# Fitting a nanobody to a bacterial prolyl isomerase

A lone tryptophan sits among tyrosines and phenylalanines in the site on this target, a bacterial peptidyl-prolyl cis-trans isomerase. An aspartate, an arginine and a proline-rich loop lie nearby.

Target sequence: MAEGLGIEDVKEGTGEEARAGHQVTVHYVGTLTNGNKFDASRDRGPQGFSFKLGAGQVIKGWDEGVAGMRVGGVRKLTIPPELGYGARGFPPVIPPGSTLLFEVELLAVK

Starting nanobody: QVQLVESGGGLVQAGGSLRLSCAASGSISRVLTYGWYRQAPGKERELVAAISTKSGSTYYADSVKGRFTISRDNAKNTVYLQMNSLKPEDTAVYYCAAALSVLGPDYWGQGTQVTVSS

Predicted structure:
């Protein structure tokens, strides 16, 4: 049952480590494998996007891929469809069966 | 904050048409997509049609392709669902939804009932 979640740390954070149960705040950019950007948190302002890590509030690839980041860090995630939006996608923005590429910056852990 | 108010529902004969409207107000400049969902009694809410505010690209569920059209009037901040050739299986409460990101709809209207009689 191994899934192909890709994780690449672009910048190591020096702050608090994000763990399941924490409320975390991130900035992110999401792109499809063809290069099309489908979402970016900075398009909505500088505050970032907050969620409870490990709680299923976000796609599984994020709950798995953001865990272990430290504040100030930047991580690239390659999320296969089974850890993302699957066969359904998020139409019309994310087609069915899409692999998702995210760059995630961890801003805060509470 | 985004507020969504649906209108245009009602009772209609099979084969008939209705146009649903969704008036959007508040902090709408950041909305990524608008969608129309429907929920029949005892069933899960399903996405019927959606439109991207960035590209204008549309999506339709297979069950409504060729019969329903989603559109926007940006001057009125209103999203429409034109429903033609209605069938009894289209009977449901129809909801307008706004998503700020691909993480899902963030705002919902109260819904408008559509009843299609045979």
């Amino acid at each position: 049952m191994a899934e192909g979640l890709g994780i690449e740390d672009v910048k190591e954070g020096t702050g608090e480590e994000a763990r399941a149960g924490h409320q975390v705040t991130v900035h992110y950019v999401g792109t499809l494998t063809n290069g099309n950007k489908f979402d970016a948190s900075r398009d909505r302002g500088p505050q970032g996007f907050s969620f409870k890590l490990g709680a299923g509030q976000v796609i599984k690839g994020w709950d798995e891929g953001v865990a272990g980041m430290r504040v100030g860090g930047v991580r690239k995630l390659t999320i296969p469809p089974e850890l993302g939006y699957g066969a359904r996608g998020f139409p019309p923005v994310i087609p069915p069966g899409s692999t998702l590429l995210f760059e995630v910056e961890l801003l805060a852990v509470k | 904050q985004v507020q969504l108010v649906e209108s245009g529902g009602g009772l209609v004969q099979a084969g008939g048409s209705l146009r649903l409207s969704c008036a959007a107000s508040g902090s709408i400049s950041r909305v990524l997509t608008y969608g129309w969902y429907r929920q029949a009694p005892g069933k899960e809410r399903e996405l019927v049609a959606a439109i991207s505010t960035k590209s204008g690209s549309t999506y339709y569920a297979d069950s409504v392709k060729g019969r329903f059209t989603i559109s926007r009037d940006n001057a009125k901040n209103t999203v429409y669902l034109q429903m033609n050739s209605l069938k009894p299986e289209d009977t449901a409460v129809y909801y307008c939804a706004a998503a700020l990101s691909v993480l899902g709809p963030d705002y919902w209207g109260q819904g408008t009932q559509v009843t299609v009689s045979s």

Numbering is sequential along each chain, not by antibody convention. All structures here are modeled, so every effect on binding is a prediction, not a measurement. Each mutant is built from and compared with the reference, the best design so far.

## Mutant 1: T33D

Q: T33 in the nanobody's CDR1 loop grazes target F90, P92 and V93. What does T33D do?

A: It is predicted to destabilize the complex greatly, leaving no reliable pose. A charge probably suits these nonpolar neighbors poorly.

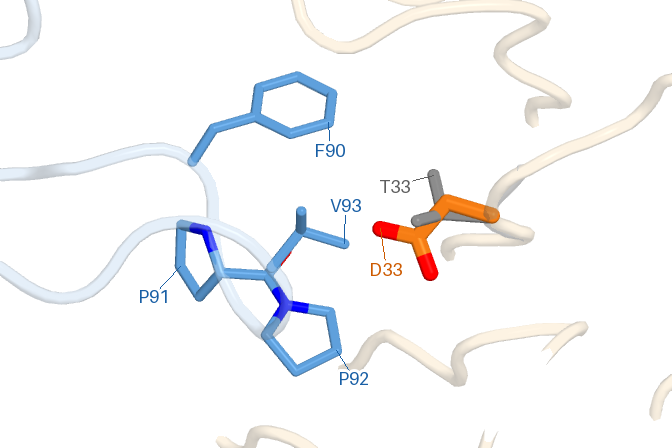
T33D laid onto the earlier pose near target F90, P91, P92 and V93, with the old side chain gray, the new orange and target residues blue. Only one of the repeated predictions is pictured each time, with dashes for its possible hydrogen bonds; the text follows the consensus of the predictions, so the two can differ.

## Mutant 2: L100E/V102P

Q: In CDR3, L100's backbone hydrogen-bonds to target R44. V102 nestles against target F38, D39, Y85, F90 and I94, with backbone hydrogen bonds to D39 and Y85. How does L100E/V102P fare?

A: Severe destabilization is predicted, and no dependable pose emerges. Proline cannot donate a backbone hydrogen bond, a plausible cause, though L100E may contribute.

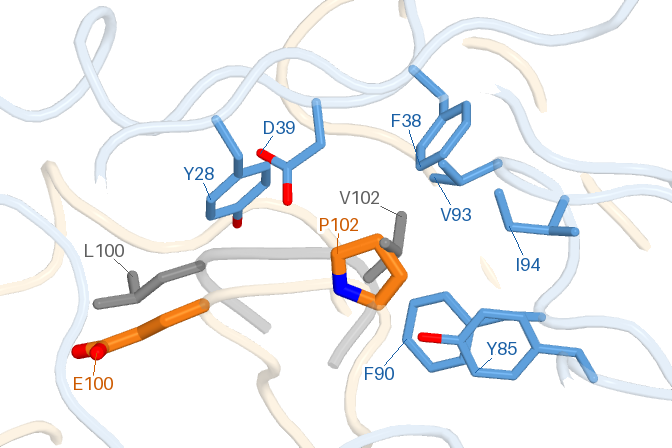
L100E/V102P with target Y28, F38, D39, Y85 and F90.

## Mutant 3: G104I

Q: G104 in CDR3 brushes target F90. What follows from G104I?

A: Predicted stability is about the same, so the reference stays. I104 rests against target F49, T33 meets target V93, and S101 hydrogen-bonds to target Y28 and D39. These added contacts bring no evident benefit.

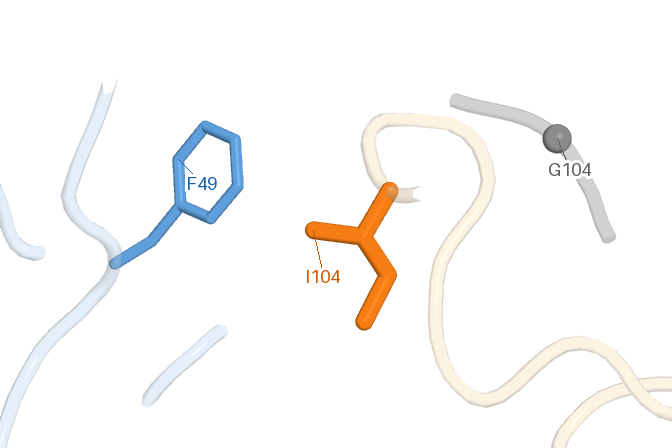
G104I beside target F49, with the old binder laid onto the new pose.

## Mutant 4: S57H/V102L

Q: S57 in CDR2 lies against target P92, while V102 sits among target F38, Y85 and F90. What happens with S57H/V102L?

A: The pair is predicted to destabilize the complex sharply, and its placement becomes uncertain. Either larger side chain could crowd its surroundings.

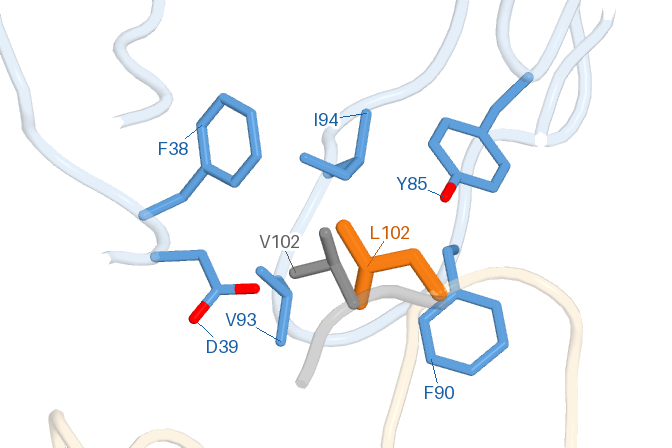
V102L among target F38, D39, Y85, F90, V93 and I94.

## Mutant 5: I28V/G104S

Q: I28 in CDR1 has no lasting target contact, and G104 skims target F90. What comes of I28V/G104S?

A: It is predicted to stabilize the complex and becomes the reference. V28 still lacks steady contact, and S104 grazes target F49. Elsewhere, L32 now meets target D39, and L103 reaches target Y28 and W62. The loops may seat better, but neither edit can be credited alone.

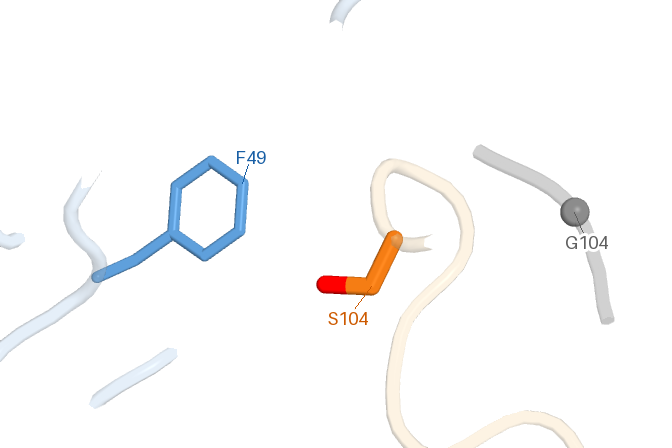
G104S near target F49, with the old binder laid onto the new pose.

## Mutant 6: R30L

Q: R30 in CDR1 leans on target R44 and hydrogen-bonds to its backbone. What is the effect of R30L?

A: The edit is predicted to stabilize the complex and is carried forward. L30 loses the hydrogen bond and only brushes target R44. Relieving repulsion between positive charges may outweigh that loss.

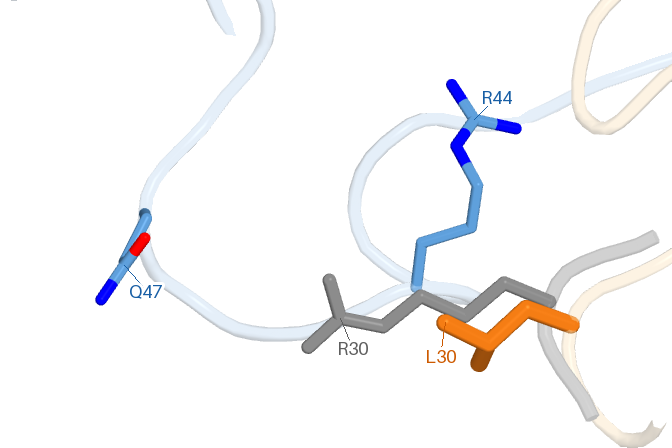
R30L beside target R44 and Q47.

## Mutant 7: T33S/S57Y

Q: T33 now rests against target V93, and S57 against target P92. How does T33S/S57Y compare?

A: The prediction is strong destabilization, without a trustworthy pose. Losing threonine's methyl group may loosen the packing, or tyrosine may be too bulky beside the target's proline-rich loop.

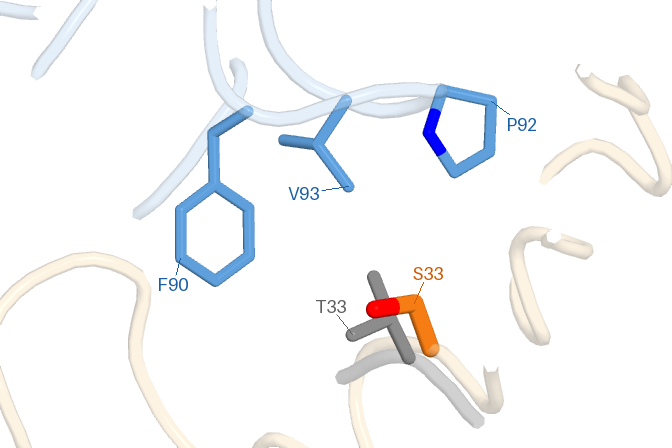
T33S with target F90, P92 and V93.

## Mutant 8: D106V

Q: D106 in CDR3 makes only glancing contact with target F90. What does D106V do?

A: Valine here is predicted to destabilize the complex greatly. It has no steady target contact, so the contacts do not explain the loss. An effect on loop shape is possible.

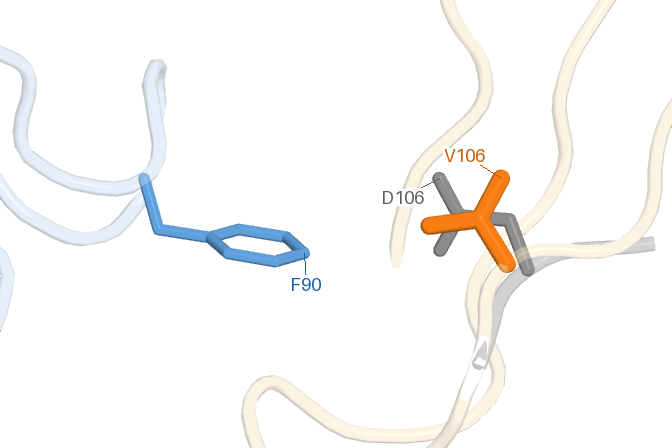
D106V near target F90.

## Mutant 9: A99S/D106P

Q: A99 in CDR3 presses against target F90, which D106 grazes. What follows from A99S/D106P?

A: Together they are predicted to stabilize the complex, giving a new reference. S99 stays against target F90, while P106 makes no lasting contact. Proline may restrain CDR3 in a useful shape, though serine could also be responsible.

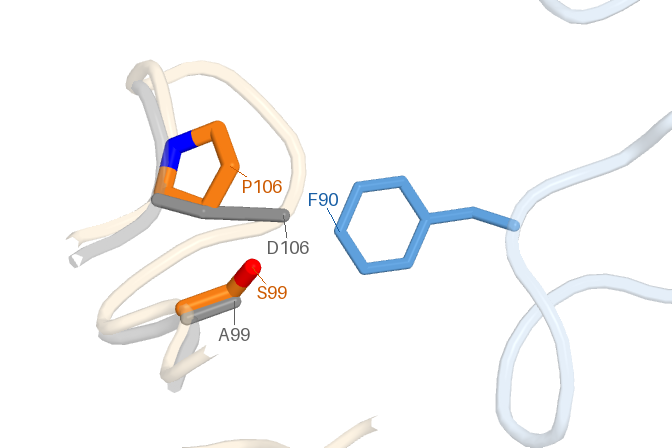
A99S/D106P with target F90.

## Mutant 10: L30F

Q: In this reference, L30 lies against target R44. What happens with L30F?

A: Predicted stability is essentially unchanged, and leucine is kept. F30 also lies against target R44, suggesting that either uncharged side chain serves.

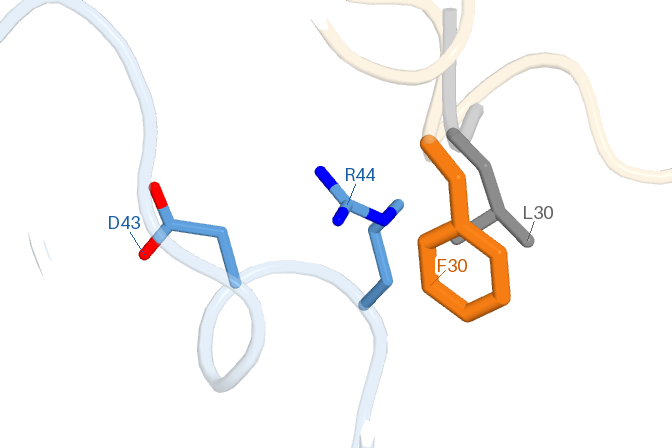
L30F beside target D43 and R44.

## Mutant 11: S57F/L103G

Q: S57 touches target P92, and L103 in CDR3 sits among target Y28, F49, V58 and W62. How does S57F/L103G fare?

A: It is predicted to destabilize the complex severely, with no convincing pose. Glycine probably leaves a hydrophobic pocket empty, and phenylalanine may add crowding at CDR2.

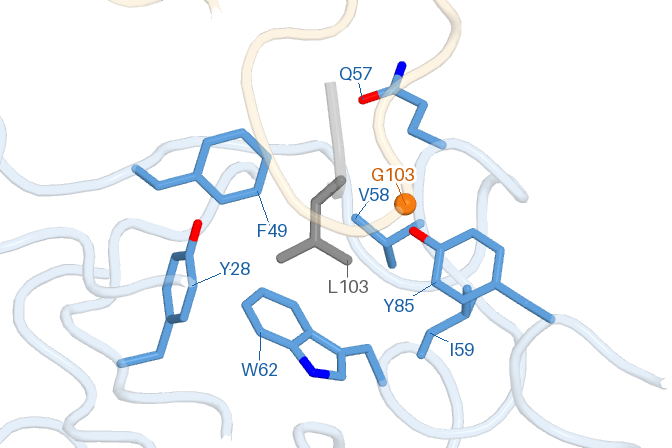
L103G among target Y28, F49, V58, I59 and W62.

## Mutant 12: L32F

Q: L32 in CDR1 contacts target D39. What comes of L32F?

A: A large destabilization is predicted. F32 contacts target F90 and V93 instead, and T33 loses its packing against target V93. The ring seems to displace its neighbor.

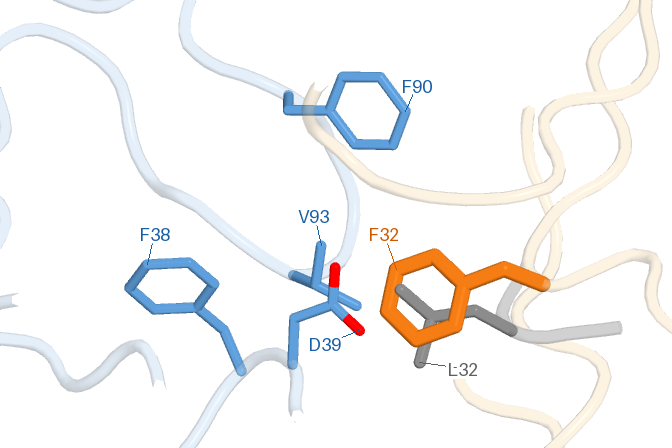
L32F with target F38, D39, F90 and V93.

## Mutant 13: S101E/V102I

Q: S101 in CDR3 skims target Y28, D39, R44, F49 and F90, while V102's backbone hydrogen-bonds to target D39 and Y85. What does S101E/V102I do?

A: This mutant is predicted to destabilize the complex greatly. E101 forms a salt bridge with target R44 and touches target F49. I102 additionally reaches target V93, and L103 target I59. However, target D39 loses both the backbone hydrogen bond and its contact with binder L32. Extra bulk or the nearby negative charge may disturb the fit there.

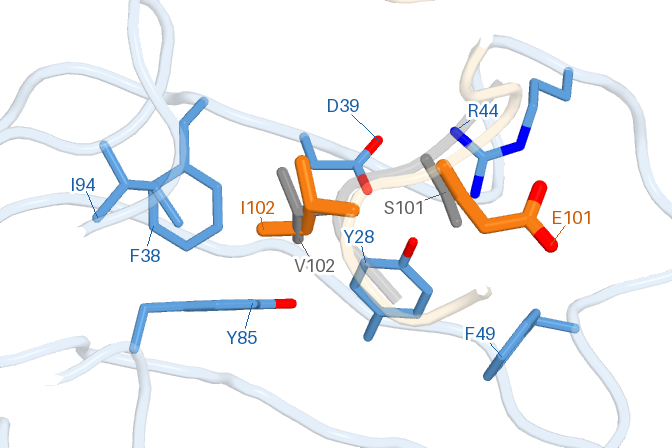
S101E/V102I with target F38, D39, R44, F49 and Y85.

## Mutant 14: L100I/L103R

Q: L100's backbone hydrogen-bonds to target R44, and L103 contacts target Y28, F49, V58 and W62. How does L100I/L103R compare?

A: The complex is predicted to be heavily destabilized, and no reliable pose remains. Burying arginine among hydrophobic residues is probably costly, although L100I may share the blame.

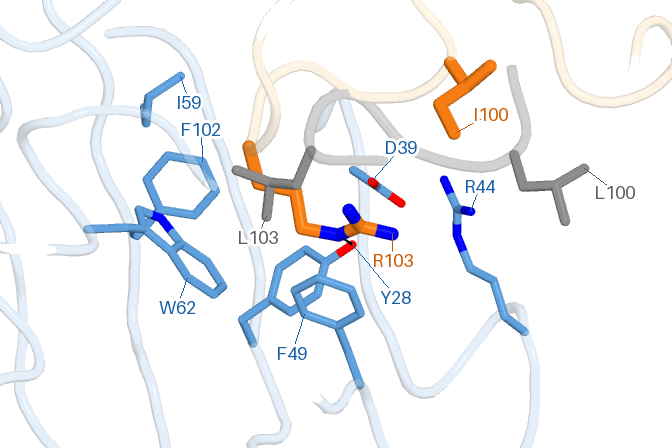
L100I/L103R with target Y28, D39, R44, F49 and W62.

## Mutant 15: Y59G/S99L

Q: Y59 in CDR2 lies against target P91 and P92, and S99 against target F90. What follows from Y59G/S99L?

A: These edits are predicted to destabilize the complex sharply, leaving the pose unresolved. Glycine removes an aromatic ring suited to packing against prolines, and leucine may not fit in serine's place.

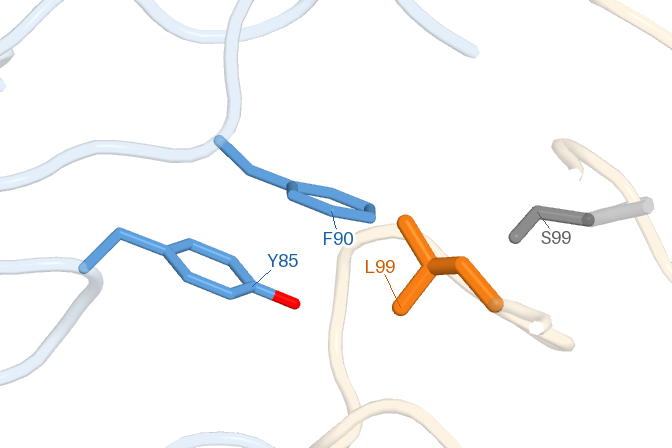
S99L beside target Y85 and F90.

## Mutant 16: S52E/S99A

Q: S52 in CDR2 brushes target P92 and V93, and S99 touches target F90. What happens with S52E/S99A?

A: The pair is predicted to destabilize the complex. E52 presses on target V93 and A99 stays against target F90, but L32 and T33 lose their packing with target D39 and V93. Glutamate may nudge CDR1 aside, though losing serine could also matter.

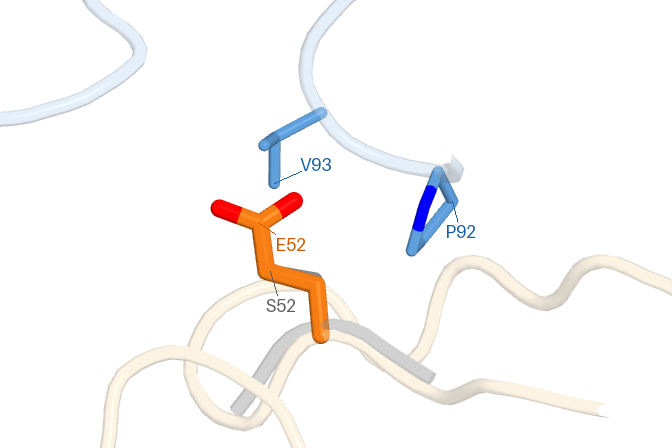
S52E near target P92 and V93.

## What this target wants

The best design is mutant 9, carrying I28V/R30L/A99S/G104S/D106P. Its predicted complex is far more stable than the starting one, and the interface is modeled with confidence.

Final nanobody: QVQLVESGGGLVQAGGSLRLSCAASGSVSLVLTYGWYRQAPGKERELVAAISTKSGSTYYADSVKGRFTISRDNAKNTVYLQMNSLKPEDTAVYYCAASLSVLSPPYWGQGTQVTVSS

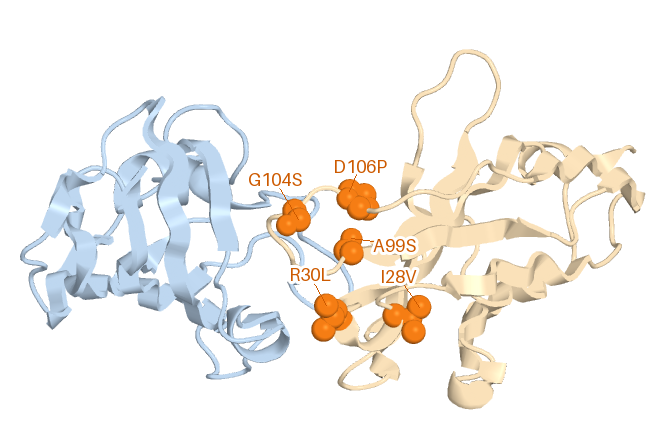
The final complex, with the target pale blue, the binder pale orange and side chains that differ from the start as orange spheres.

The predictions favor an interface centered on CDR3. A compact V102 sits among target F38, Y85, F90 and I94, with backbone hydrogen bonds to target D39 and Y85. Hydrophobic L103 meets target Y28, F49, V58 and W62, while L100's backbone holds target R44.

Along the target's proline-rich loop, they favor keeping the binder's aromatic Y59, T33 and small side chains at 52, 57 and 99. Framework L47 also contacts target P91 but is untested. Elsewhere on the binder, they favor leucine at 32 and an uncharged, hydrophobic residue at 30, facing target R44. V28 with S104, and S99 with P106, are supported as pairs.

The predictions disfavor aspartate at binder position 33, phenylalanine at 32 and valine at 106. Paired edits also suggest avoiding bulk at 57, larger residues or proline at 102, and glycine or arginine at 103. Added contacts, even a salt bridge, do not guarantee a more stable predicted complex.